Interviewer: What surface does this binder cover?

Designer: A patch of helices, loops and strands on an antibiotic biosynthesis monooxygenase from Actinomycetes. Every structure and binding effect we discuss is computed, not measured.

Interviewer: The target sequence is: MFTVIVTLDVIPDRIDEFLDGLHRNARATLADEPGCLRFDVHRVADAPGRFMLYELYASERAFYDEHRAAPHYAAWRAVADRCVVPGSHVNTFATPAFPEDIPENAPRTDGNA

The starting design, a 71-residue minibinder, is: VSPEERQAREWYRRRKEEALALLLEAKRRGIVLSELARRLDKAGLTEHADQLYLVAAEYIARGGDYQFHAR

Backbone model:
């Protein structure tokens, strides 16, 4: 498994355009990429123009060879180039410390019905 | 166009030009796109790595002779 944590700042007048494009990218990523396990978009607390993405891929190849090569990724980059504050996009790469606790390998515990 | 938007457009234009130069060098050396992106990320060149695939797609769309190995 391969983790990508993304943080960005958005130009204030562009937040609606940014979120519209990012939502389309997130949906397309989850729908069209079997190697994408998570794609979660978060508003950073007390920072109204700052966002954090939690991305989880089955492998490093699923990110570098599949996600970044997807048509929806290219479309997303065009939106981001208009909306994201220059130099504010940071990617942090990681692997899960407890892969057994991720739902692919961990039991579901969300309130047994 | 706001001053912030104009400044952002110029900054991204420069990063795209730099990414294209890196792509063409990788093409000459036979380095595939995903390997170039990995090297850029390791060097701390995050924006170049993020732009690279869009730049490659635009280059091919304009008749450039680059083959993605990520197919």
């Amino acid at each position: 498994m391969f983790t990508v944590i993304v943080t960005l700042d958005v130009i204030p007048d562009r937040i609606d355009e940014f979120l519209d494009g990012l939502h389309r990218n997130a949906r397309a990523t989850l729908a069209d990429e079997p190697g994408c396990l998570r794609f979660d978009v978060h508003r950073v607390a007390d920072a109204p123009g700052r966002f954090m993405l939690y991305e989880l891929y089955a492998s490093e190849r699923a990110f570098y060879d599949e996600h970044r090569a997807a048509p929806h990724y290219a479309a997303w980059r065009a939106v981001a180039d208009r909306c994201v504050v220059p130099g504010s996009h940071v990617n942090t790469f990681a692997t899960p410390a407890f892969p057994e606790d991720i739902p692919e390998n961990a039991p579901r515990t969300d309130g047994n019905a | 166009v706001s001053p912030e938007e104009r400044q952002a457009r110029e900054w991204y234009r420069r990063r795209k030009e730099e990414a294209l130069a890196l792509l063409l060098e990788a093409k000459r050396r036979g380095i595939v796109l995903s390997e170039l992106a990995r090297r850029l990320d390791k060097a701390g060149l995050t924006e170049h790595a993020d732009q690279l695939y869009l730049v490659a797609a635009e280059y091919i769309a304009r008749g450039g002779d680059y083959q993605f190995h990520a197919r």

Binder Arg38, on helix 2, forms salt bridges with target Glu60 and Asp65 and rests on Tyr64. Should tyrosine in place of Arg38 bind any differently?

Designer: No, predicted binding is about the same. Tyrosine loses the salt bridges but still lies against target Tyr64, which may compensate. The start remains our working design, the one each mutation builds on and is compared with.

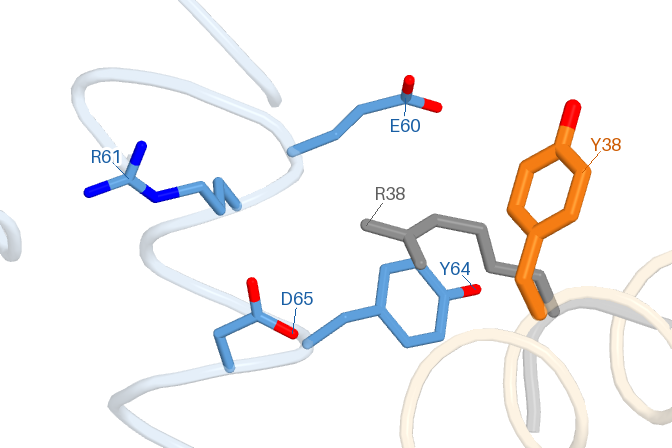
Tyrosine (orange) in place of Arg38 (gray), with target Glu60, Arg61, Tyr64 and Asp65 (blue). These views use one predicted model apiece and draw its polar contacts as dashes; the text follows the consensus of the predictions, so the two can differ.

Interviewer: On helix 1, binder Glu5 pairs with target Arg14. What would you expect from aspartate in place of Glu5?

Designer: Expect roughly unchanged binding. The shorter acid makes no lasting contact, so that salt bridge probably contributes little. Glu5 stays.

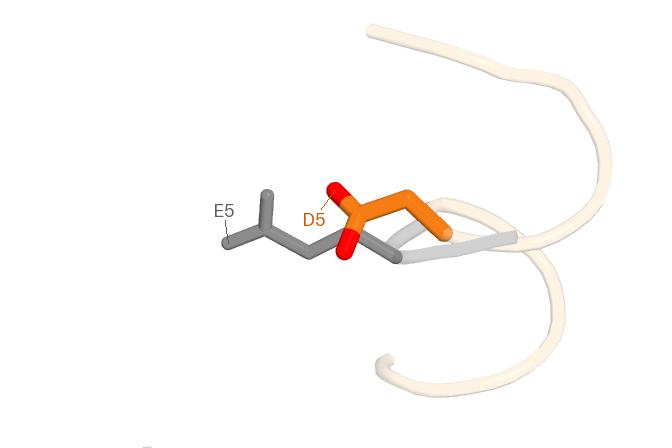
Aspartate in place of Glu5, with the old binder laid onto the new pose.

Interviewer: Back beside target Glu60 and Asp65, what is the expected affinity change for glutamate in place of Arg38?

Designer: A decrease, with no reliable placement of the binder. An acid facing those acids is probably repelled, so we keep arginine.

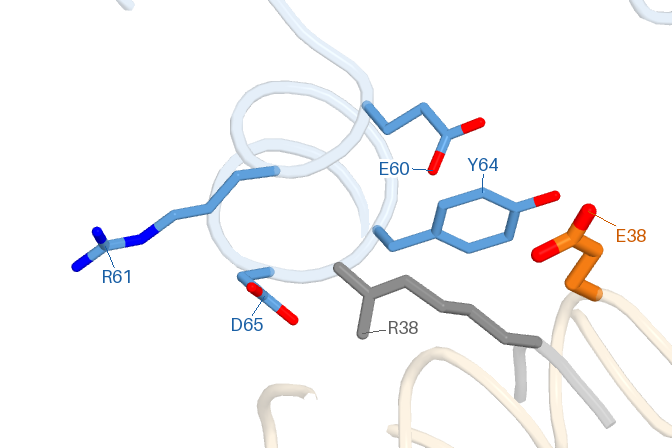
Glutamate in place of Arg38, with target Glu60, Arg61, Tyr64 and Asp65.

Interviewer: Binder Asp50, on helix 3, pairs with target Arg68, touches Arg77, and hydrogen-bonds to His89 and Asn91. Does glutamate in place of Asp50 tighten or loosen the modelled complex?

Designer: It tightens it. Glutamate forms salt bridges with target Arg68 and Arg77, hydrogen-bonds to Tyr73 and Asn91, and rests on His89. The extra reach seems to help, and Glu50 joins the working design.

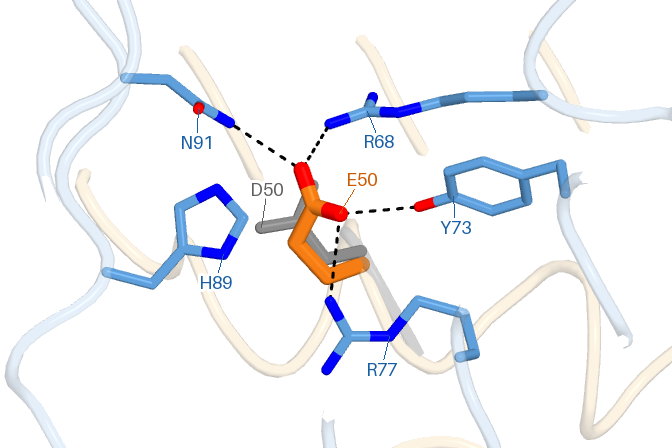
Glutamate in place of Asp50, with target Arg68, Tyr73, Arg77, His89 and Asn91.

Interviewer: Binder Asp41, on helix 2, hydrogen-bonds to target Tyr64, lies against it and Phe93, and pairs with Arg68. With isoleucine in place of Asp41, would binding remain the same?

Designer: No, it is predicted to fall sharply, and the binder's position becomes uncertain. Isoleucine offers neither charge nor a side-chain hydrogen bond, which this spot apparently needs despite its aromatic neighbours. Asp41 stays.

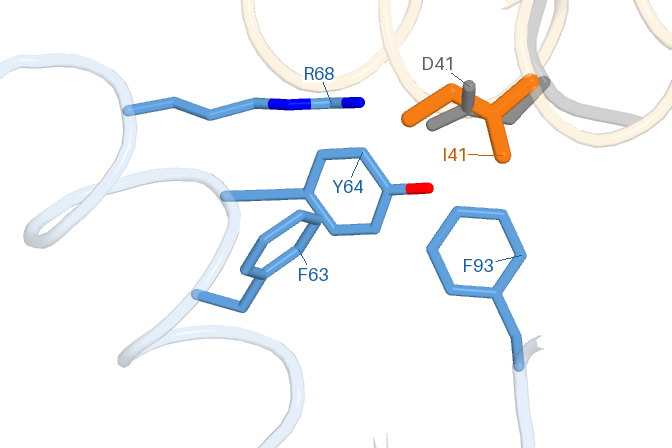
Isoleucine in place of Asp41, laid onto the earlier pose, with target Phe63, Tyr64, Arg68 and Phe93.

Interviewer: Binder Arg38 now contacts target Glu60 and Tyr64. Should phenylalanine in place of Arg38 bind differently from the working design?

Designer: Yes, it is predicted to bind worse, so arginine stays. The ring touches both residues but forms no salt bridge. Tyrosine's hydroxyl may suit this acidic patch better, although that comparison predates Glu50.

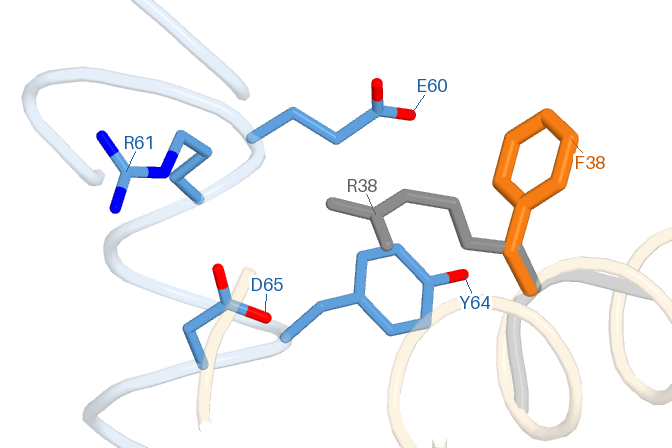
Phenylalanine in place of Arg38, with target Glu60, Arg61, Tyr64 and Asp65.

Interviewer: Binder Trp11, on helix 1, covers target Pro86 and Gly87. What would you expect from aspartate in place of Trp11?

Designer: Expect much weaker binding. No dependable arrangement emerges, probably because a small charged group cannot replace a broad ring against this loop. We keep tryptophan.

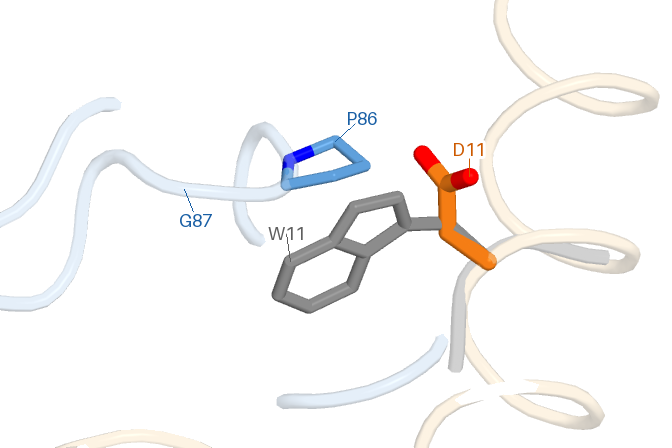
Aspartate in place of Trp11, with target Pro86 and Gly87.

Interviewer: Binder Ala19, on helix 1, has no stable target contact, and Ala70, in a binder loop, grazes target Asp65. What affinity change is expected with leucine in place of Ala19 and arginine in place of Ala70?

Designer: A decrease, so neither is kept. Neither new side chain holds onto the target, while binder Glu47 shifts from target Arg77 to Gly87. The contacts don't reveal which mutation is responsible.

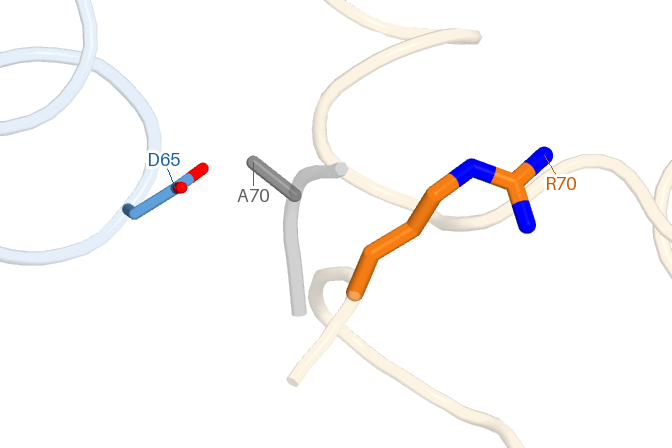
Arginine in place of binder Ala70, with target Asp65.

Interviewer: Binder Tyr12, on helix 1, touches target Asp81 and Pro86 and hydrogen-bonds to the Val84 backbone. Does methionine in place of Tyr12, again with arginine in place of binder Ala70, tighten or loosen the modelled complex?

Designer: It loosens it greatly. Methionine only brushes target Asp81, and the arginine finds no steady partner. Losing tyrosine's ring and hydroxyl is a plausible cause, but neither mutation is isolated. Both are dropped.

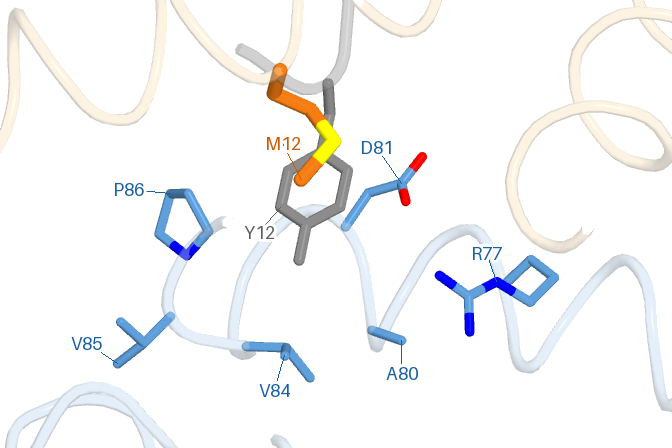
Methionine in place of Tyr12, with target Asp81, Val84 and Pro86.

Interviewer: Binder Ala8, on helix 1, also sits against target Pro86. With glutamate in place of Ala8, would binding remain the same?

Designer: No, predicted binding decreases. Glutamate still touches that proline, but its bulk and charge probably suit the nonpolar contact less well. Alanine stays.

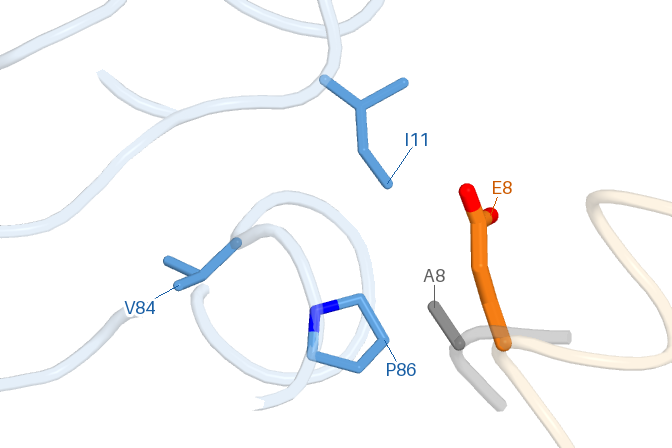
Glutamate in place of Ala8, with target Ile11, Val84 and Pro86.

Interviewer: Binder Gln51, on helix 3, hydrogen-bonds to target Asp81. Should valine in place of Gln51 bind any differently?

Designer: No, the prediction is about the same. Valine just skims target Arg77 and Asp81, and contacts shift elsewhere. The hydrogen bond looks dispensable, though the working design retains Gln51.

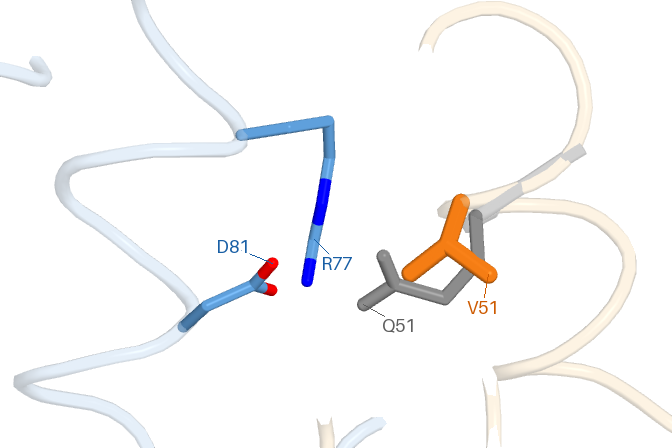
Valine in place of Gln51, with target Arg77 and Asp81.

Interviewer: On the same helix, binder Thr46 touches target His89. What would you expect from asparagine in place of both Thr46 and Gln51?

Designer: Expect weaker binding. Binder Asn46 hydrogen-bonds to the backbone of target Asn91, and binder Asn51 to target Arg77 and Asp81. However, binder Glu47 loses its salt bridge to target Arg77, and the new bonds may not repay the rearrangement. Neither mutation is kept.

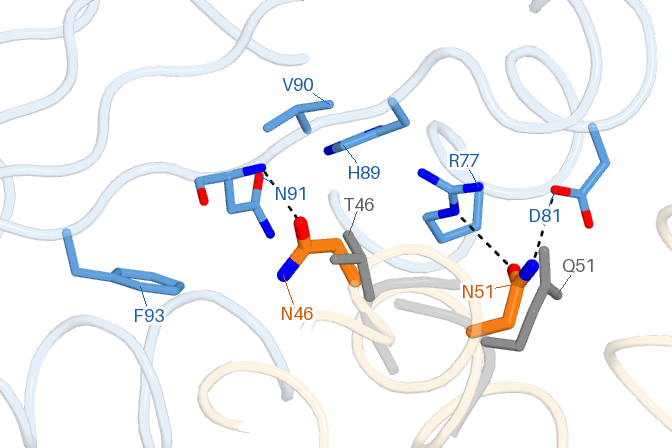
Asparagine in place of Thr46 and Gln51, with target Arg77, Asp81, His89 and Asn91.

Interviewer: Returning to the ring over target Pro86 and Gly87, what is the expected affinity change for alanine in place of Trp11?

Designer: A large decrease, with the binder's placement again unclear. Alanine adds no charge, so losing the ring probably explains the aspartate result too. Trp11 stays.

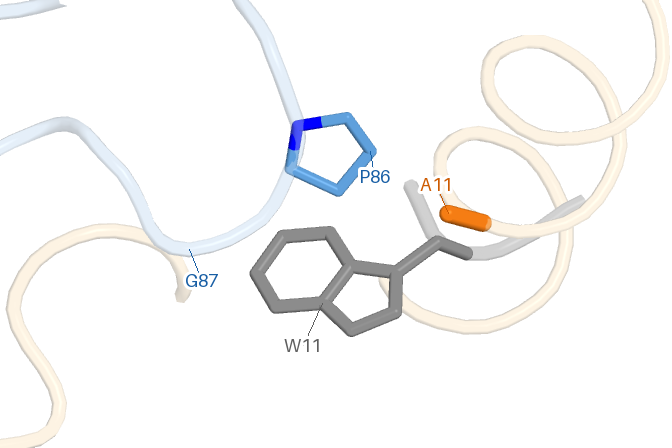
Alanine in place of Trp11, with target Pro86 and Gly87.

Interviewer: Binder Ala57, on helix 3, has no regular contact with the target. Does arginine in place of Ala57 tighten or loosen the modelled complex?

Designer: It tightens it. Arginine hydrogen-bonds to the backbone of target Ala69, and binder His69 settles against target Asp65. The long side chain apparently spans a gap that alanine cannot. Arg57 is carried forward.

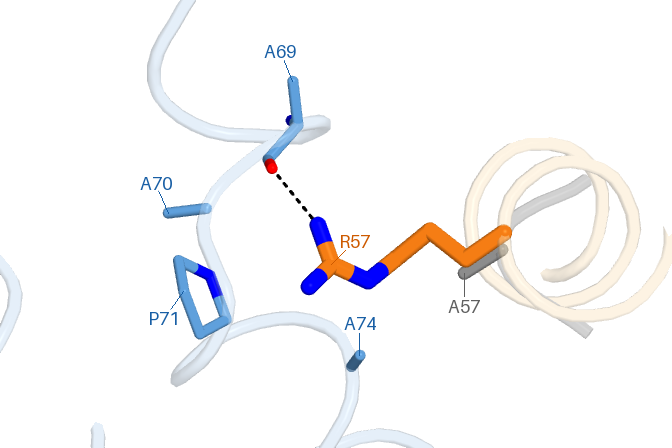
Arginine in place of Ala57, with target Ala69, Ala70, Pro71 and Ala74.

Interviewer: Nearby, binder Leu54 lightly touches target Ala74 and Arg77. If valine in place of Leu54 were the only difference, would binding remain the same?

Designer: No, it is predicted to increase. Valine nestles against both residues, suggesting that its compact, branched shape fits better. Val54 enters the working design.

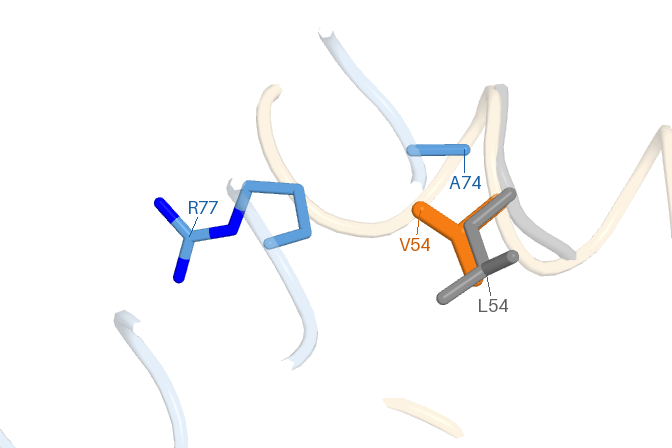
Valine in place of Leu54, with target Ala74 and Arg77.

Interviewer: Binder Glu50 pairs with target Arg68 and Arg77 and contacts Tyr73, His89 and Asn91, while the binder's loop residue His69 touches target Asp65. Should glutamine in place of Glu50, with phenylalanine in place of His69, bind any differently?

Designer: Yes, it is predicted to bind better, and both are kept. Gln50 gives up the salt bridges but lies against target Arg77 and hydrogen-bonds to His89 and Asn91. Phe69 covers target Asp65 and Ala69, and binder Arg38 regains its salt bridge with target Asp65. Either mutation, or both, could supply the gain.

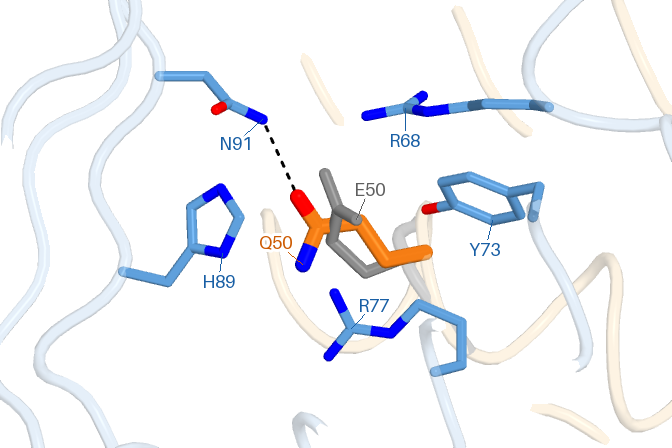
Glutamine in place of Glu50, with target Arg68, Tyr73, Arg77, His89 and Asn91.

Interviewer: Which design is best overall?

Designer: The one carrying Gln50, Val54, Arg57 and Phe69, predicted to bind far better than the start: VSPEERQAREWYRRRKEEALALLLEAKRRGIVLSELARRLDKAGLTEHAQQLYVVAREYIARGGDYQFFAR

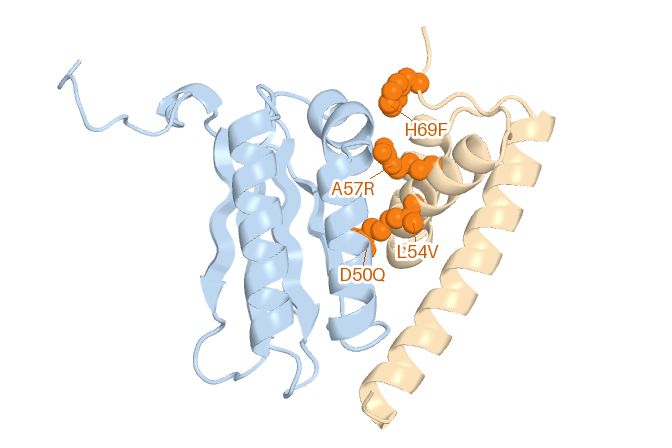
The final complex, with the target pale blue, the binder pale orange and side chains that differ from the start as orange spheres.

Interviewer: What does this target want from a binder?

Designer: Around target Pro86, the predictions favor the binder's broad Trp11, small Ala8 and probably Tyr12. Around target Tyr64, they favor binder Asp41 for its charge and hydrogen bond, and arginine at 38, with tyrosine tolerated.

On binder helix 3, they favor a polar side chain longer than aspartate at 50, compact valine at 54 and far-reaching arginine at 57. Binder Gln50 and Phe69 are supported only as a pair, while positions 5 and 51 allow some change.

They disfavor removing the binder's aromatic rings from the target loop, putting glutamate at 8 or 38, or using purely nonpolar side chains at 38 or 41.